# Substitutions in a helical minibinder against a Streptomyces ATP/GTP-binding protein

The surface this minibinder covers on its target, an ATP/GTP-binding protein from Streptomyces, consists mostly of loops, with a piece of strand and a short helix near the C-terminus. It mixes hydrophobic, polar and charged side chains.

Target sequence: MGILPRFDGDKAKPRGRDAEPKPDPAVVAQQVVRELVLPDPVIRTNPDQKHAQLVRVPTWMWLDPAMWRPVSKTAKVPGVSVTATAMPRSASWRMGDGETEVCEGSGTPYSSNFAADSSSPDCGHTYVRSSAGRLDDAYTVSVTVTWDVEWRGGGEQGLIPGLQTEAQMPLRVAEAQALVTA

Starting binder, 70 residues: SVEEVLEMIENSINSAYSTLRVLIREYKEGGGINAEEKAEEILIVAKYVAKQLKKLEKKLAREIKKEAKQ

Computed backbone of the complex, before any changes:
């Protein structure tokens, strides 16, 4: 009988096989986001991070502004073009002494225009205990930058939160007497 | 490069400024309490800063000579 013309495992769809749905822009966006290369943060401090900090002296923290910038990527597939833009949103600092500082931005760079004994207006920490006795007599300071990704394409848009980049550094915190041997 | 060393000098000056000003203010605000100990802290930090700047002076002198030979 005429059953054979419709063979696809009931199937009978020689033409149906040629009609692939166009890619979902949201699925393409997830692929673009997986391919984003986000810069690692670059840590800056005052007093300068190459030297010991003193207990009770306010530490200013900030990230090099060149790394605190939008990053974009576009993917083009047949029928859909999607652009994703990652925006840095916040920085979470583990100060190594058990404290965490959350900053809504990259931090204010210190300059001699600020009062000497001032704390950072937006991103700082004051140590109350030295790092003596820790590995290499230093705290490990780490920063995690959280990025949100906004994407657009195919007449759609969306937000993908929660991408992260990290950096860390040693930071020696001392009492003045420990600097005599340094 | 000379420019890199000048940046290191600027950062060292900022670090010394913030650190010493805190210690000096604490000495002045202490009303004489622990004044000898606080002055000794300031002396120690001042010596440390001087040592760091001396290292940077030598580094700058070397970079200036390197660029003069170009």
């Amino acid at each position: 009988m005429g059953i054979l013309p419709r063979f696809d495992g009931d199937k009978a769809k020689p033409r149906g096989r040629d009609a692939e749905p166009k890619p979902d822009p949201a699925v393409v966006a997830q692929q673009v986001v997986r391919e984003l290369v986000l810069p690692d943060p670059v840590i800056r401090t005052n007093p300068d991070q190459k030297h010991a900090q003193l207990v009770r002296v306010p530490t200013w923290m900030w990230l090099d502004p060149a790394m605190w910038r939008p990053v974009s990527k576009t993917a083009k597939v047949p029928g859909v073009s999607v652009t994703a833009t990652a925006m840095p949103r916040s920085a979470s600092w583990r100060m190594g002494d058990g404290e965490t500082e959350v900053c809504e931005g990259s931090g204010t760079p210190y300059s001699s225009n600020f009062a000497a004994d001032s704390s950072s207006p937006d991103c700082g920490h004051t140590y109350v205990r030295s790092s003596a006795g820790r590995l290499d007599d230093a705290y490990t300071v780490s920063v995690t930058v959280t990025w949100d990704v906004e994407w657009r394409g195919g007449g759609e848009q969306g937000l993908i939160p929660g991408l992260q980049t990290e950096a860390q550094m040693p930071l020696r915190v001392a009492e003045a007497q420990a600097l005599v041997t340094a | 490069s000379v420019e890199e060393v000048l940046e290191m000098i600027e950062n060292s000056i900022n670090s010394a400024y913030s650190t010493l000003r805190v210690l000096i203010r604490e000495y002045k605000e202490g009303g004489g309490i622990n004044a000898e100990e606080k002055a000794e802290e300031i002396l120690i930090v001042a010596k440390y800063v001087a040592k760091q700047l001396k290292k940077l002076e030598k580094k700058l002198a070397r970079e200036i000579k390197k660029e003069a030979k170009q």

Every structure and binding outcome described here comes from computational prediction, not measurement. Each mutant is built on and compared with the parent, the best design so far.

## Tyr48 to Phe and Gln52 to Glu

Changing binder Tyr48 to Phe and Gln52 to Glu leaves predicted affinity about as it is. The starting design has no reliably placed complex, so there are no old contacts to compare. In the mutant's second helix, Phe48 rests against target His51 and Leu179, while Glu52 only grazes His51. Neither substitution is kept.

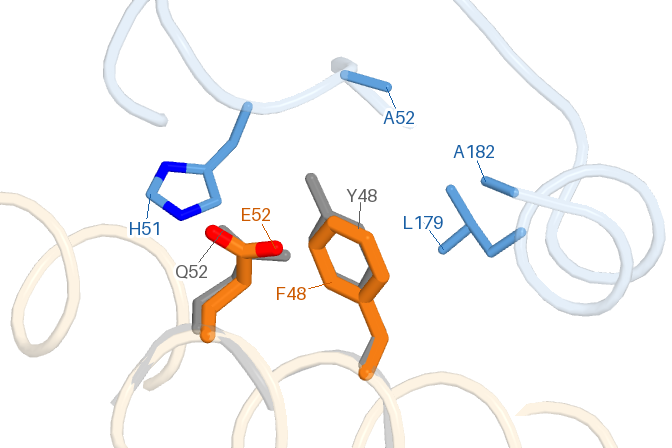
Tyr48 to Phe and Gln52 to Glu, with old side chains gray, new ones orange, and target His51, Ala52, Leu179 and Ala182 blue. Here and below, any dashes link polar atoms that lie close in one sampled model; the description keeps to bonds found in a majority of the models.

## Tyr17 to Arg

One would expect the Tyr17 to Arg mutant to bind far more tightly than its parent. The binder now takes a defined position. From the first helix, Arg17 hydrogen-bonds to target Tyr110 and the backbone of Phe114, and lies against Ser112 and Ala116. Its long reach and hydrogen-bond donors probably suit this loop better than a rigid ring does. This mutant becomes the parent.

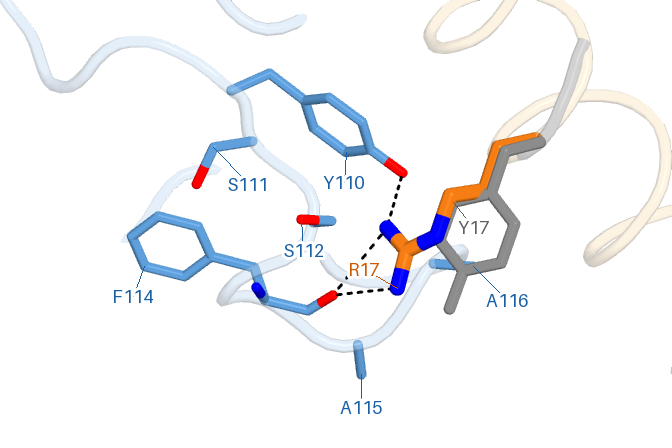
Tyr17 to Arg beside target Tyr110, Ser112, Phe114 and Ala116.

## Leu23 to Ile and Gln52 to Phe

The way I see it, Leu23 to Ile with Gln52 to Phe is a large loss for predicted binding. In the parent, binder Leu23 touches target Leu54 and binder Gln52 touches target His51. The mutant cannot be placed reliably and is dropped. Either isoleucine's branching or phenylalanine's bulk could be responsible.

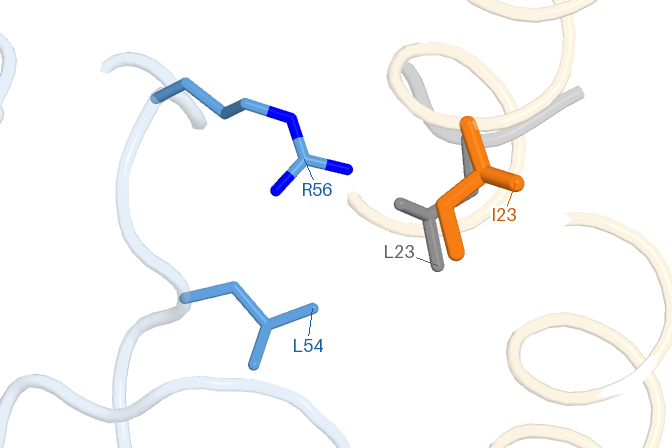
Leu23 to Ile, laid onto the parent's pose, near target Leu54 and Arg56.

## Ile44 to Lys

Think of Ile44 to Lys as a major downgrade to modelled binding. Ile44, on the binder's second helix, sits against target Val180, and with lysine there is no dependable pose. Putting a charge into a hydrophobic contact is the likely cost, and Ile44 stays.

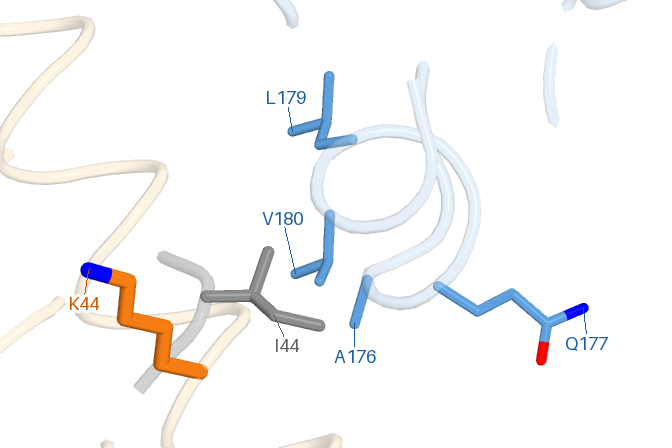
Ile44 to Lys near target Ala176, Gln177, Leu179 and Val180.

## Asn14 to Phe

Replacing binder Asn14 with Phe greatly weakens predicted affinity. The asparagine, on the first helix, nestles against target Tyr110, whereas the mutant has no settled placement. An aromatic neighbor does not guarantee room for another ring, and crowding may be the problem here. Asn14 is retained.

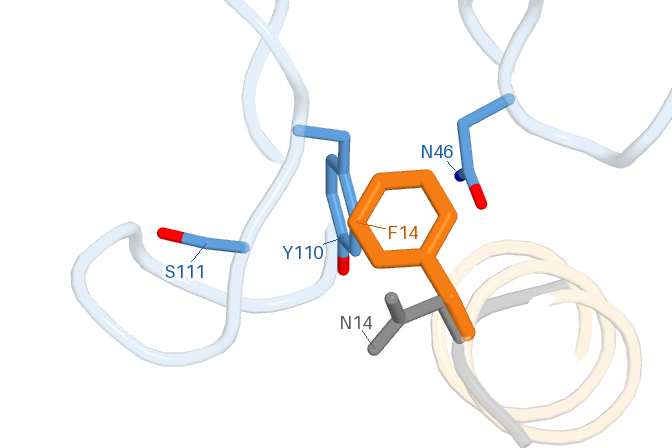
Asn14 to Phe, laid onto the parent's pose, near target Asn46, Tyr110 and Ser111.

## Arg21 to Ala and Lys51 to Arg

With Arg21 to Ala and Lys51 to Arg, one would expect tighter binding than the parent's. Binder Ala21 still meets target Ala116 and Asp117, so the long side chain seems dispensable. On the second helix, Lys51 hydrogen-bonds to the backbone of target Ala182, and the broader arginine head reaches that of Leu179 too.

Binder Ile44 also gains contact with target Leu179, and binder Tyr48 with target His51. Neither substitution is tested alone, so they share the credit and both carry forward.

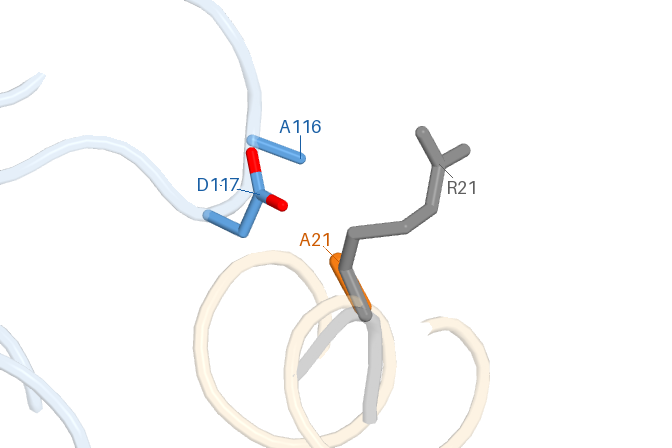
Arg21 to Ala beside target Ala116 and Asp117.

## Met8 to Glu and Asn34 to Gly

I read Met8 to Glu with Asn34 to Gly as a non-event for predicted binding. Binder Met8 hardly reaches target Lys50, while Glu8 forms a salt bridge with it. Position 34, in the binder's loop, makes no lasting target contact either way. Salt bridges compete with water, which may explain the lack of benefit. The parent stands.

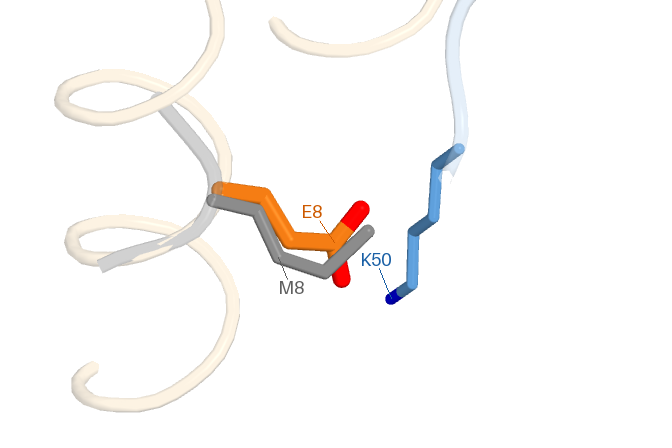
Met8 to Glu beside target Lys50.

## Arg25 to Lys

Consider Arg25 to Lys a neutral substitution for computed binding. Arg25, on the binder's first helix, both leans on target Asp117 and forms a salt bridge with it. Lysine keeps only the bridge, suggesting that the extra packing matters little. The parent keeps arginine.

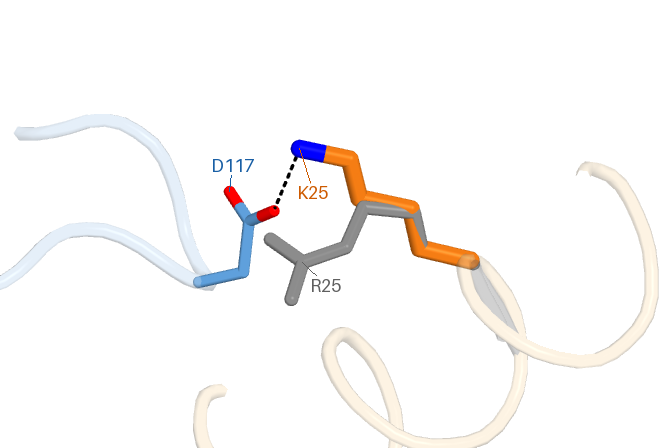
Arg25 to Lys beside target Asp117.

## Val49 to Tyr

Changing binder Val49 to Tyr improves predicted affinity. Valine at this second-helix position has no consistent contact with the target, but the longer tyrosine reaches its His51. Binder Ser12 now also touches and hydrogen-bonds to that histidine, and binder Val45 meets target Leu54. The ring plausibly fills a gap and helps both helices settle. This mutant is the new parent.

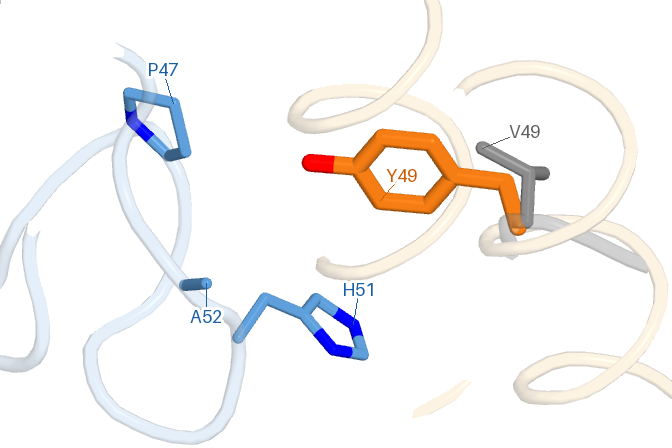
Val49 to Tyr near target Pro47, His51 and Ala52.

## Gln52 to Glu

One would expect the Gln52 to Glu mutant to bind about as tightly as its parent. Glutamate preserves glutamine's contact with target His51 and adds a hydrogen bond. Meanwhile, binder Glu7 loses its salt bridge to target Arg44, binder Tyr48 its contact with Ala182, and binder Arg51 its hydrogen bond to the Val180 backbone. Gain and losses may cancel, and Gln52 stays.

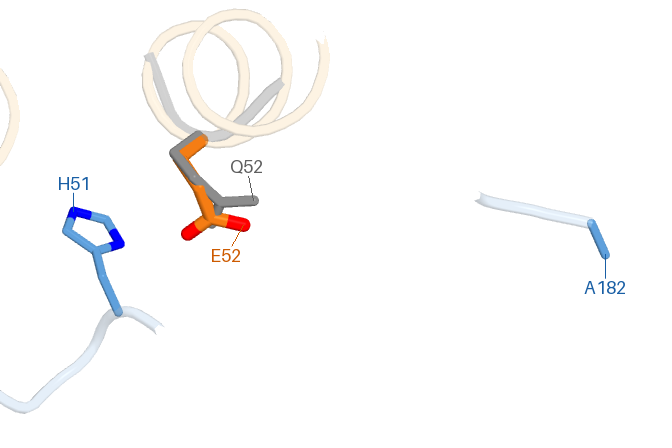
Gln52 to Glu near target His51 and Ala182.

## Ser15 to Leu and Leu23 to Phe

As I see it, Ser15 to Leu with Leu23 to Phe is a heavy loss for modelled binding. Binder Ser15 fits against target Pro47, hydrogen-bonds to the Asp48 backbone, and bonds through its own backbone to Asn46. Leucine touches Pro47 and His51 but makes none of those bonds. Binder Phe23 keeps the contact with target Leu54 and extends to Arg56 and Val57.

Along the first helix, Glu7 loses its bridge to target Arg44, Asn11 its contact with Asp48, and Ser12 its hydrogen bond to His51. Added bulk may be levering this helix away, though the blame cannot be assigned to either substitution alone. Both are dropped.

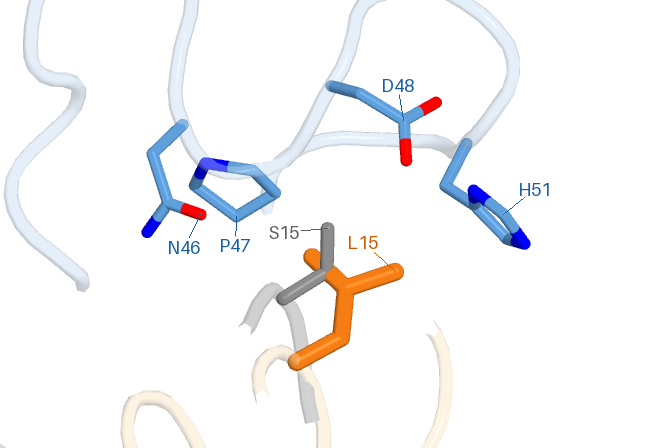
Ser15 to Leu among target Asn46, Pro47, Asp48 and His51.

## Leu23 to Ile and Gln52 to Arg

Think of Leu23 to Ile with Gln52 to Arg as neutral for predicted binding. Binder Ile23 contacts target Leu54 as leucine does, and binder Arg52 stays against target His51 while adding a hydrogen bond. This points toward Phe52 as the trouble in the earlier Ile23 mutant, although the parent has since changed. Neither substitution is adopted.

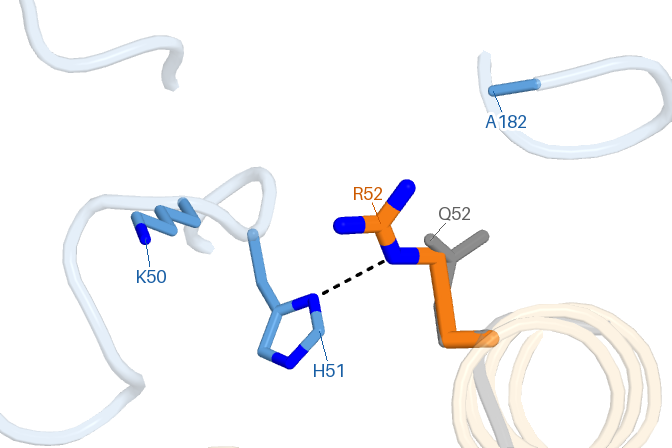
Gln52 to Arg near target Lys50, His51 and Ala182.

## Glu7 to Phe

Replacing binder Glu7 with Phe leaves computed affinity essentially unchanged. The salt bridge to target Arg44 gives way to a glancing contact, so that charge pair probably contributes little. The parent keeps Glu7.

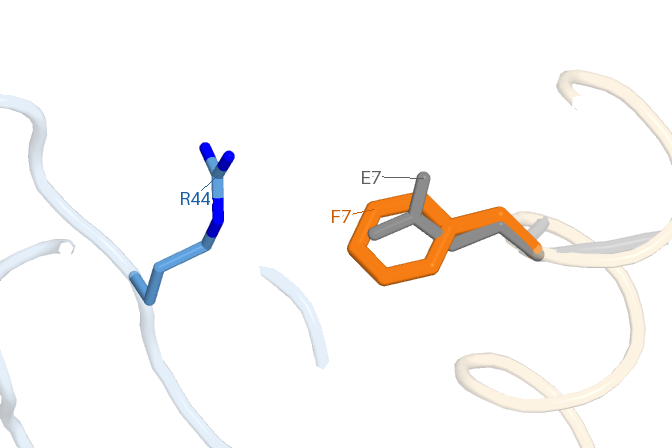
Glu7 to Phe beside target Arg44.

## Met8 to Glu and Thr19 to Val

The mutant with Met8 to Glu and Thr19 to Val is expected to bind about as tightly as the parent. Binder Glu8 again pairs with target Lys50. Binder Val19 keeps threonine's contacts with target Leu54 and Val57 and adds Pro47. However, binder Lys59 now lies near the like-charged Lys50, and binder Val45 loses touch with Leu54, perhaps offsetting the gains. The parent is unchanged.

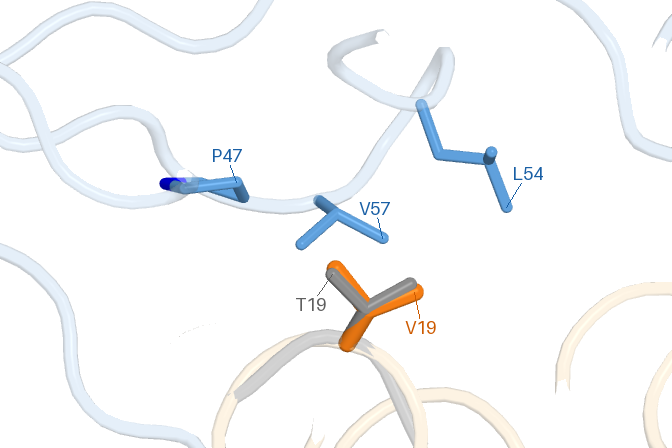
Thr19 to Val near target Pro47, Leu54 and Val57.

## Arg25 to Lys with Tyr49 present

To my eye, Arg25 to Lys is again a non-event for predicted binding. As before, lysine holds the salt bridge to target Asp117 without arginine's packing, and it is not kept.

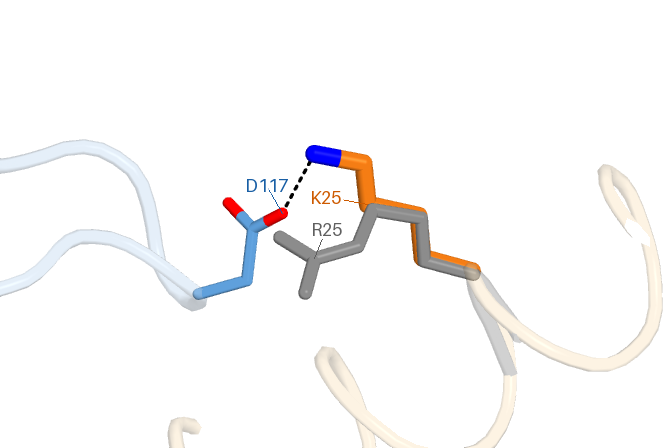
Arg25 to Lys next to target Asp117.

## The resulting design and what this target wants

The best design carries Tyr17 to Arg, Arg21 to Ala, Val49 to Tyr and Lys51 to Arg. It is predicted to bind far better than the start, with a confidently modelled interface.

Final sequence: SVEEVLEMIENSINSARSTLAVLIREYKEGGGINAEEKAEEILIVAKYYARQLKKLEKKLAREIKKEAKQ

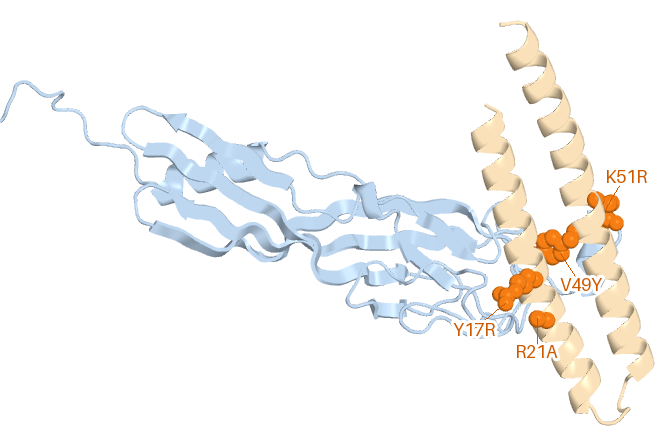
The final complex, with the target pale blue, the binder pale orange, and side chains that differ from the start as orange spheres.

On the binder's first helix, the predictions most clearly favor arginine at 17, donating hydrogen bonds to the target loop around Tyr110 and Phe114. They also favor keeping the compact, polar Asn14 and probably Ser15. Alanine suffices at 21, and either arginine or lysine at 25 pairs with target Asp117. Positions 19 and 23 meet target Leu54 with modest, largely nonpolar side chains.

On the second helix, they favor hydrophobic Ile44 against target Leu179 and Val180, and Tyr49 against target His51. Binder Arg51, tested only alongside Ala21, supplies hydrogen bonds to the target's C-terminal backbone. Position 52 accepts polar residues of either charge.

The predictions argue against lysine at binder position 44 and phenylalanine at 14. They also disfavor the Leu15 and Phe23 pair and, less certainly, Phe52. Salt bridges to target Arg44 or Lys50 appear to offer little.